# Shaping a minibinder against TsaE

The starting design is a 67-residue minibinder that rests its helices 1 and 3 on a largely helical surface of the target, the tRNA threonylcarbamoyladenosine biosynthesis protein TsaE from Gammaproteobacteria. All structures and binding outcomes here are computed predictions, not measurements.

Target sequence: MTSEVDVDTHEELFLADPAATDALGARVAGQLASTPGGVIYLQGPLGAGKTSFARALLRALGVTGAVRSPTFTLMEVYEMATARVLHLDLYRLSGPDDLYGLGLDEYPPESWWWLVEWPERGVGALPAPWLDLRLTQSGAGRMASLRYESRGALAC

Starting design: SKEREYFALITSAFNYAYADPEKGEKAAKEVIEYIKEQGGENAKRVAERFEQVFPIVLELVKEAQSQ

Modelled complex:
């Protein structure tokens, strides 16, 4: 039926503290099991929790070391038994053409998960998101806006 | 679609875990069994990945609730 689950494609959640952000990252790591790959946009201002979310997600997939945004290197690659992940931070990107030099075609989103911080810096050169996550300040906590796109870079 | 169905079932198991970790664990086992019953390489991949990740997520949820 076409009327199913508008709620499943868009959520807004209040994240009262950093532990709530960690739990959301871990939840999304579990949801990734449903597809072999795809692209996650992480939007929000500096300090909004994007890196904390990425860390929690990667930790749930089995990463045991430190997780930092690859702000200077633009990308970091993680290969675990549970998933293959490309972590991008485009904050310092001068323009979308700079993505060309990163060899992104080596990481097809049909079988790789992309975590993309500051995706607005790569407009026109990035694949469409499977999940578009926006984090914003809300009082002492954060609001998370999650938009799932079942038809993005998802392979079936 | 199967991907959408699996996504919804997995998400439901986590929703149970937030309310009650024991119910979440039971739901996750039922979801894993259901997906395995669908057969094929994709269902096997999804079930195995979820089975590996769910205990990690459950522990993080329990930690978040204990604050």
């Amino acid at each position: 039926m076409t009327s199913e689950v508008d709620v499943d494609t868009h959520e807004e959640l209040f994240l009262a503290d950093p532990a709530a952000t960690d739990a959301l990252g871990a939840r999304v790591a579990g949801q990734l099991a449903s597809t072999p790959g795809g692209v996650i946009y992480l939007q929000g201002p500096l300090g909004a929790g994007k890196t904390s979310f990425a860390r929690a997600l990667l930790r749930a997939l089995g990463v045991t070391g430190a997780v930092r945004s690859p702000t200077f290197t633009l990308m970091e690659v993680y290969e675990m038994a549970t998933a293959r992940v490309l972590h991008l931070d485009l904050y310092r990107l001068s323009g979308p053409d700079d993505l060309y030099g990163l060899g992104l075609d080596e990481y097809p989103p049909e079988s790789w998960w992309w975590l993309v911080e500051w995706p607005e810096r790569g407009v026109g050169a990035l694949p469409a998101p499977w999940l578009d996550l926006r984090l914003t300040q809300s009082g002492a906590g954060r609001m998370a806006s999650l938009r799932y796109e079942s038809r993005g870079a998802l392979a079936c | 679609s199967k991907e959408r169905e699996y996504f919804a079932l997995i998400t439901s198991a986590f929703n149970y875990a937030y309310a009650d970790p024991e119910k979440g664990e039971k739901a996750a086992k039922e979801v894993i069994e259901y997906i395995k019953e669908q057969g094929g390489e994709n269902a096997k991949r999804v079930a195995e990945r979820f089975e590996q990740v769910f205990p990690i997520v459950l522990e993080l949820v329990k930690e978040a609730q204990s604050q």

On binder helix 1, F7 nestles against target Q31, W130 and Y148, while F14 and Y18 lie against target R27. On helix 3, binder R45, V46 and R49 gather around target A33, and binder I56 meets target A60. Each trial mutates the running best, initially this design, and mutations carry forward only when they improve the prediction.

## Polar contacts and the interface edge

Trial 1 changes R to K at position 4 and Y to K at position 18, and what this does is sharply reduce predicted binding. Binder R4 starts with a salt bridge to target E4, and binder Y18 with a hydrogen bond to the backbone of target A23. The variant cannot be placed reliably. Lysine keeps the charge at position 4, but at 18 it may repel target R27.

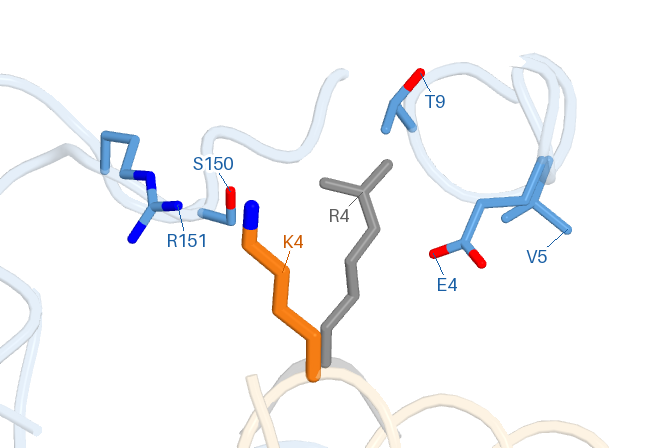
R to K at position 4, overlaid on the earlier pose, with the old side chain gray, the new one orange and target residues, including E4 and S150, blue. Here and below, any dashes link polar atoms that lie close in one sampled model; a bond that most other predictions lack is treated as absent in the text.

Trial 2 models E to L at position 3 and R to E at position 49, which appear to impair binding severely, leaving the pose uncertain. Binder E3 only grazes the target, but R49 hydrogen-bonds to the backbone of target T82. Glutamate cannot donate such a bond, which may contribute to the loss.

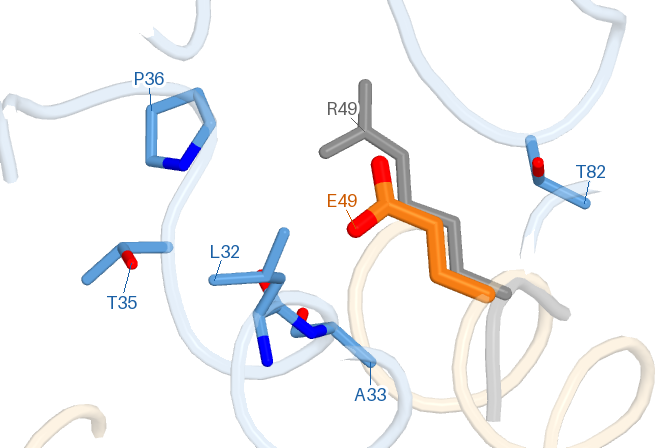
R to E at position 49, overlaid on the earlier pose near target A33, P36 and T82.

In trial 3, the effect of Y to M at position 6 is much poorer predicted engagement. Binder Y6 merely brushes target S34, so its contacts do not explain why the variant lacks a dependable pose.

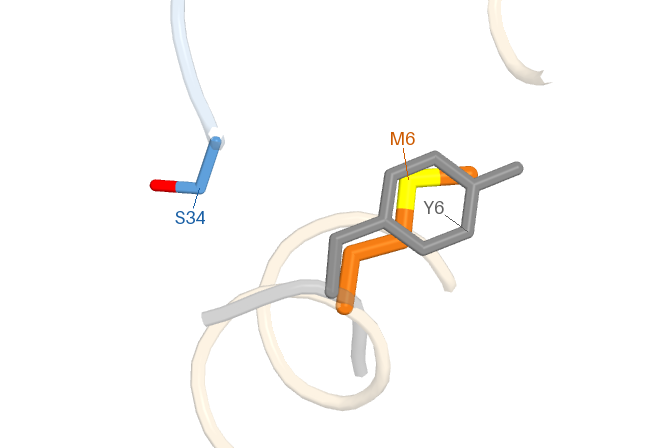
Y to M at position 6, with target S34.

Introduced into the running best in trial 4, T to N at position 11 produces a loss in predicted binding. Both side chains hydrogen-bond to target Q31. Elsewhere, binder R4 gains a hydrogen bond to target S150, while binder Y18 and R45 lose theirs to the target backbone. Asparagine's different shape may preserve the local bond at the expense of the wider fit.

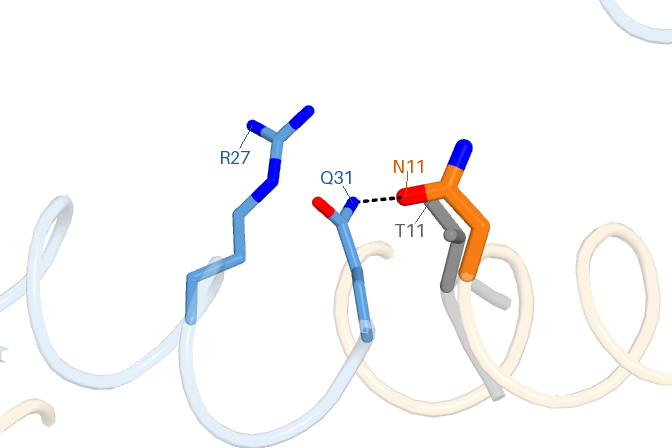
T to N at position 11, with target R27 and Q31.

With trial 5's R to M at position 45, F to Q at position 50 and I to Y at position 56, computed binding comes out far weaker, and no clear placement emerges. Methionine cannot make binder R45's hydrogen bond to the backbone of target A33, and tyrosine may crowd target A60. Binder F50 scarcely reaches the target, so glutamine might instead disturb the binder's own packing.

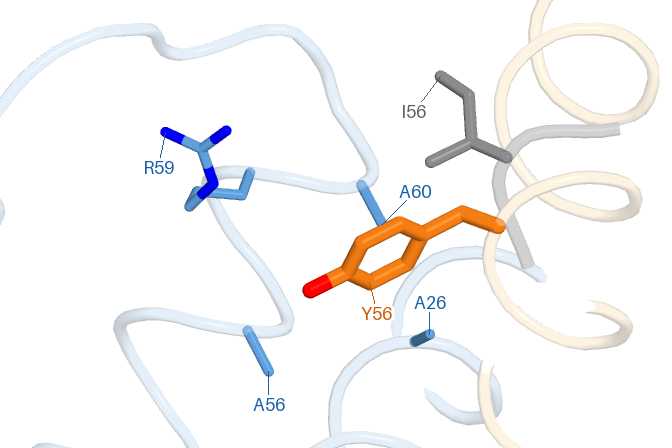
I to Y at position 56, with target A26, R59 and A60.

Trial 6 checks R to H at position 4, F to Y at position 14 and Y to R at position 18 in silico; it looks like a major downgrade, with an unresolved pose. Histidine probably forfeits the salt bridge to target E4, a hydroxyl is added to the ring lying on target R27 and G30, and arginine brings like charge toward that same R27. Any of these could matter.

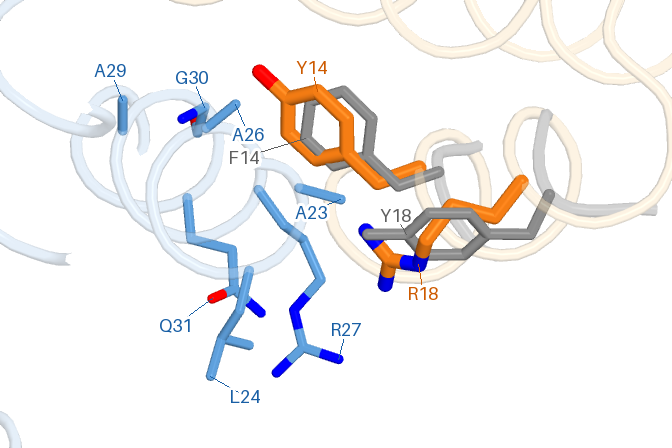
Y to R at position 18 and F to Y at position 14, overlaid on the earlier pose near target A23, R27 and G30.

## Around target A33 and A23

Trial 7 changes R to A at position 45, which greatly boosts predicted binding. Arginine's hydrogen bond to the backbone of target A33 and its packing on target P36 disappear, and alanine makes no lasting contact. The binder shifts: its R49 moves its backbone hydrogen bond from target T82 to A33, and its I10 settles on target A33 and S34. Removing a long side chain seems to permit a better overall seating. This becomes the running best.

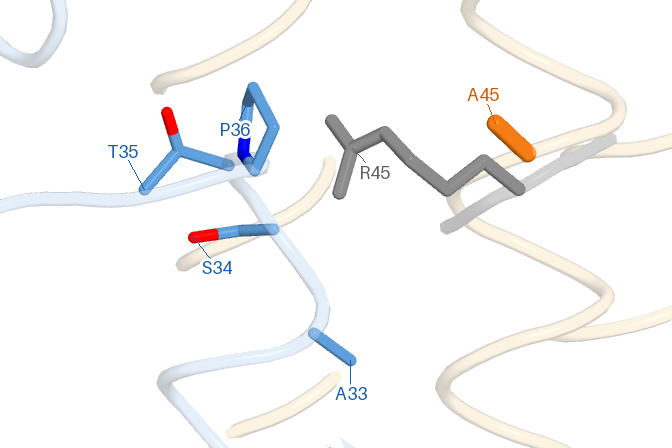
R to A at position 45, with target A33, S34 and P36.

Modeled in trial 8 are I to G at position 10, Y to I at position 18 and E to D at position 63, and they appear to impair binding badly. In the running best, these positions respectively touch target A33 and S34, touch target A23, and form a salt bridge with target R59. The new contacts are uncertain, but glycine removes a packing side chain and tends to loosen helices.

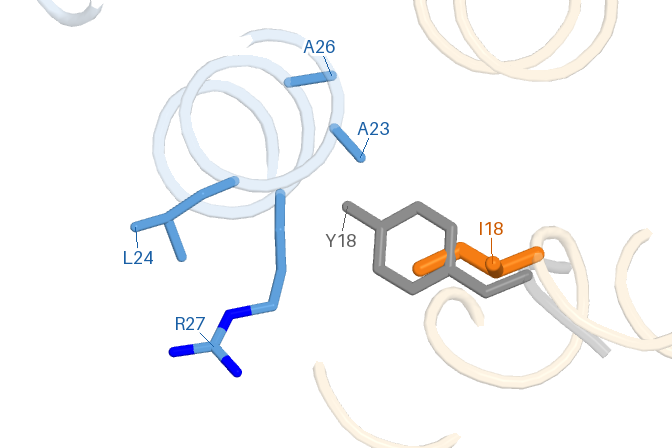
Y to I at position 18, overlaid on the earlier pose near target A23 and R27.

Trial 9 combines I to H at position 10, F to T at position 14 and R to T at position 49; predicted engagement falls steeply, with no trustworthy pose. Polar groups replace hydrophobic ones that cover target G30, A33 and S34, and threonine is probably too short to inherit binder R49's backbone hydrogen bond.

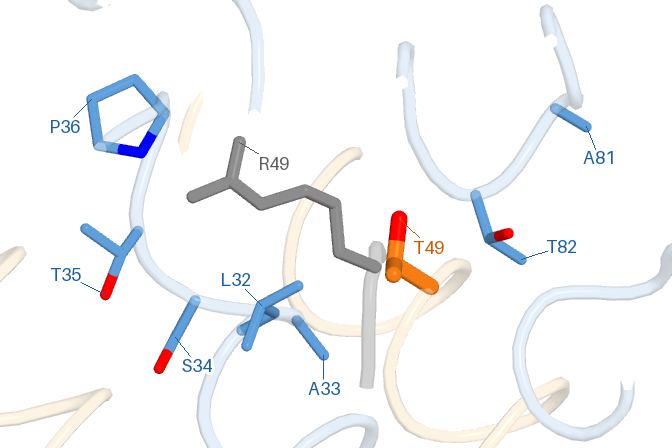
R to T at position 49, with target A33, P36 and T82.

In trial 10, Y to F at position 6 and Y to K at position 18 produce a large loss in modeled binding. Neither new residue holds a contact with the target, so position 18's packing on target A23 is gone, although binder L60 picks up target A26. Lysine may again be poorly suited to the neighborhood of target R27.

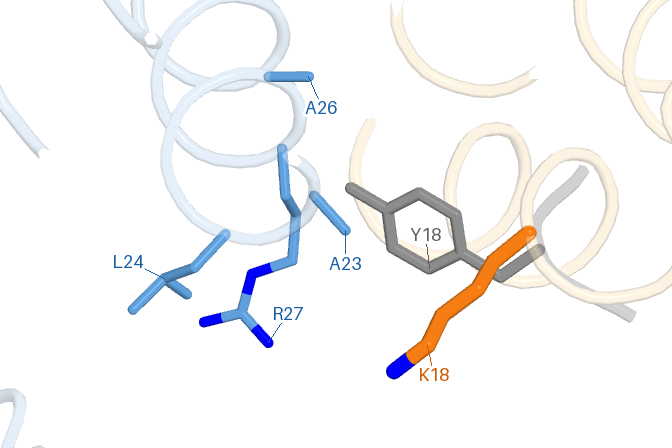
Y to K at position 18, with target A23 and R27.

## Near target S34, R59 and T82

With V to I at position 46 and I to V at position 56 in trial 11, predicted binding comes out far weaker. The original residues sit on target S34 and A60 respectively, and the variant finds no convincing placement. Each mutation adds or removes just one carbon, suggesting a tight size requirement at one or both sites.

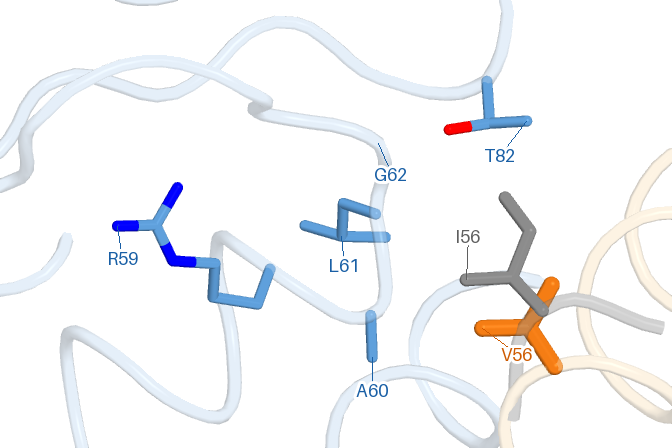
I to V at position 56, with target R59, A60 and T82.

Checked in silico, trial 12's E to L at position 3 and E to D at position 63 look like a steep downgrade, leaving the pose in doubt. In the running best, binder E3 touches target A153 and binder E63 pairs with target R59. Aspartate keeps the charge but may lack the reach; its effect cannot be separated from leucine's.

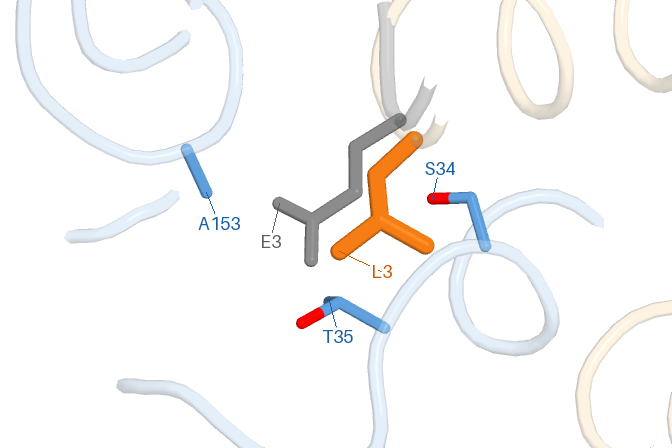
E to L at position 3, overlaid on the earlier pose near target S34, T35 and A153.

Trial 13 makes Y to F at position 6 alone, which leaves predicted binding basically as it was, and the mutation is not kept. A faint contact with target S34 fades, with some repacking elsewhere. This points to lysine as the likely problem in trial 10. Given methionine's result in trial 3, position 6 may need its ring more than its hydroxyl.

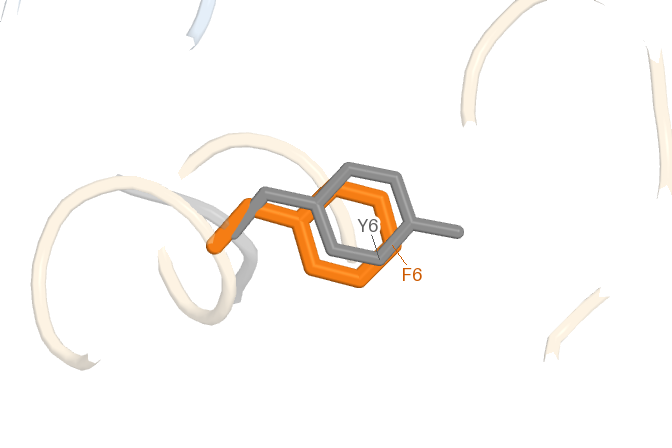
Y to F at position 6, with no target residue close enough to draw.

Trial 14 models L to F at position 60, and it appears to impair binding. Phenylalanine keeps leucine's contacts with target R59 and A60 and adds target A26. The contacts do not explain the loss, though the rigid ring may fit less comfortably.

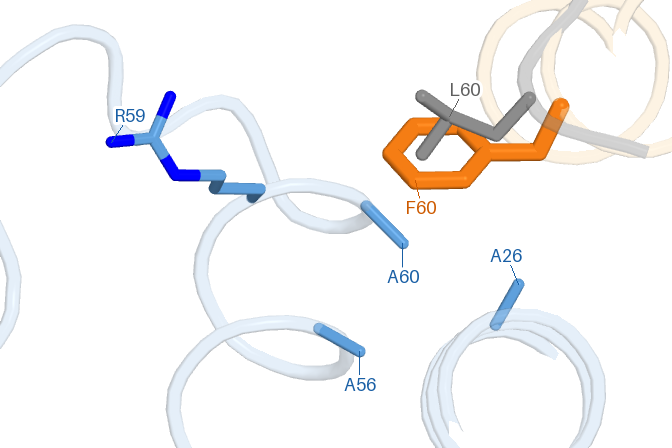
L to F at position 60, with target A26, R59 and A60.

In trial 15, the effect of A to L at position 8 and Q to A at position 52 is improved predicted engagement. Position 8 has no persistent target contact before or after. Position 52 trades target A81 for T82, which binder V53 now also touches. The smaller side chain may let helix 3 approach this loop, but neither mutation is tested alone. Both carry forward.

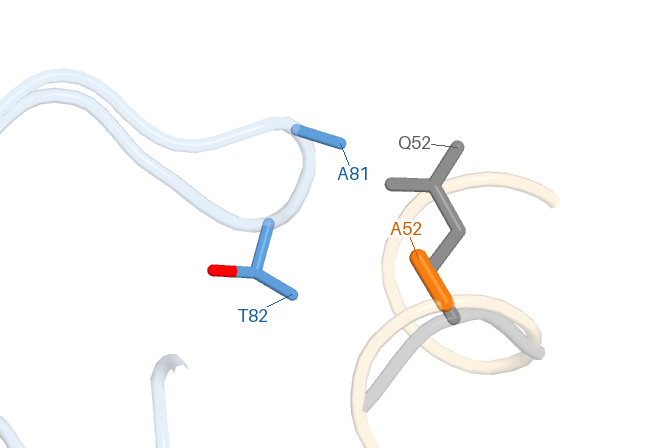
Q to A at position 52, with target A81 and T82.

Introduced in trial 16, E to Q at position 63 produces a large loss in computed binding. Glutamine is similar in size but neutral, and the salt bridge to target R59 vanishes. Binder A52 and V53 also leave target T82, and binder I10 leaves target G30, suggesting that the charge pair steadies the whole interface.

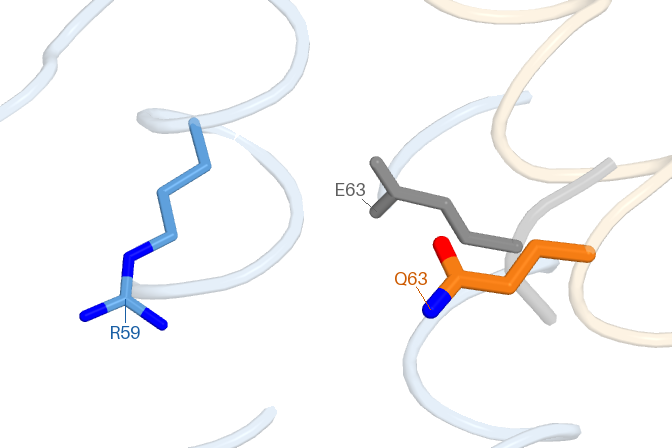
E to Q at position 63, with target R59.

## Along the target helix bearing R27 and Q31

With trial 17's E to L at position 5, F to I at position 14 and Y to M at position 18, predicted binding comes out stronger. Position 5 has no stable target contact either way. Position 14, by now on target A23, A26 and R27, moves to R27 and G30, and position 18 moves from target A23 to R27. Binder F50 gains target A33, while some packing elsewhere lapses. Aliphatic side chains may suit the target arginine's hydrocarbon stem, although the gain belongs to the mutations as a group. All three are kept.

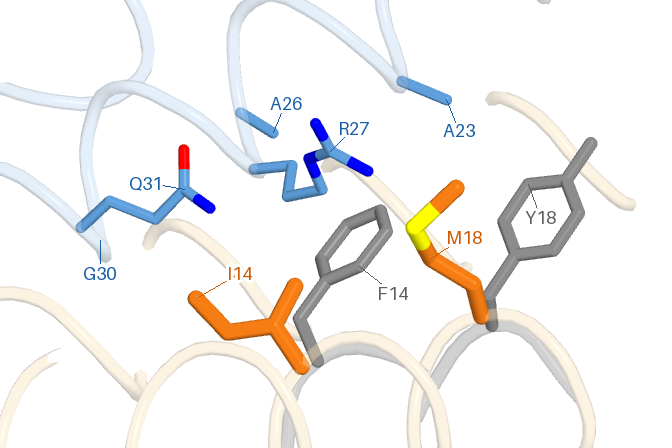
F to I at position 14 and Y to M at position 18, with target A23, R27 and G30.

Trial 18 checks F to Y at position 7, I to L at position 10 and V to A at position 57 in silico; it looks like a large downgrade. Tyrosine gains a hydrogen bond to target Q31 but loses target S34. Leucine still meets target A33 and S34, and alanine still meets target A26. These similar contacts leave the drop largely unexplained, though alanine offers less surface to bury.

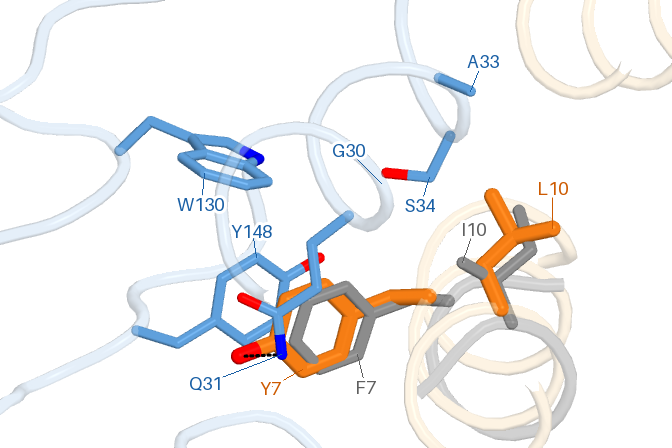
F to Y at position 7 and I to L at position 10, with target Q31, S34, W130 and Y148.

## The whole interface

The best design overall comes from trial 17 and is predicted to bind far better than the start, with a confidently modeled interface. Its new residues are L5, L8, I14, M18, A45 and A52.

Final design: SKERLYFLLITSAINYAMADPEKGEKAAKEVIEYIKEQGGENAKAVAERFEAVFPIVLELVKEAQSQ

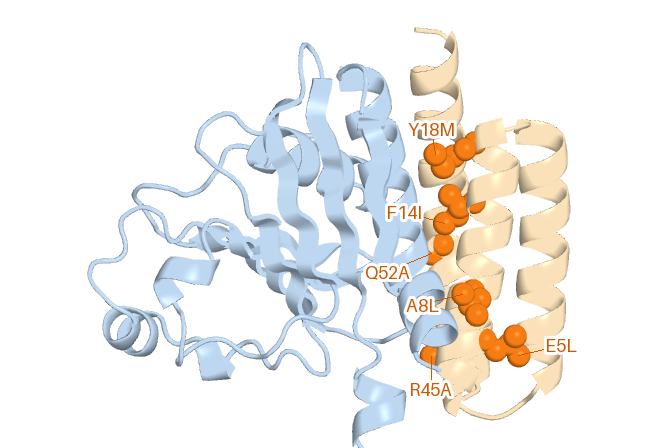
The final complex, with the target pale blue, the binder pale orange and side chains that differ from the start as orange spheres.

The predictions favor a mostly hydrophobic binder face. On helix 1, that means F7 against target Q31, W130 and Y148, I10 against target A33 and S34, and nonpolar residues at 14 and 18 along target R27. On helix 3, they favor the moderately sized aliphatic V46, V53, I56, V57 and L60, with a small residue at 45 and possibly at 52.

The favored polar links join binder T11 to target Q31, binder R49 to the backbone of target A33, and binder E63 to target R59. Binder R4 ends up paired with target D8, though its contribution is never isolated. The predictions argue against positive charge at binder position 18, losing the charge at 63, adding a ring at 60 or removing one at 6. They favor a well-seated binder over extra contacts for their own sake.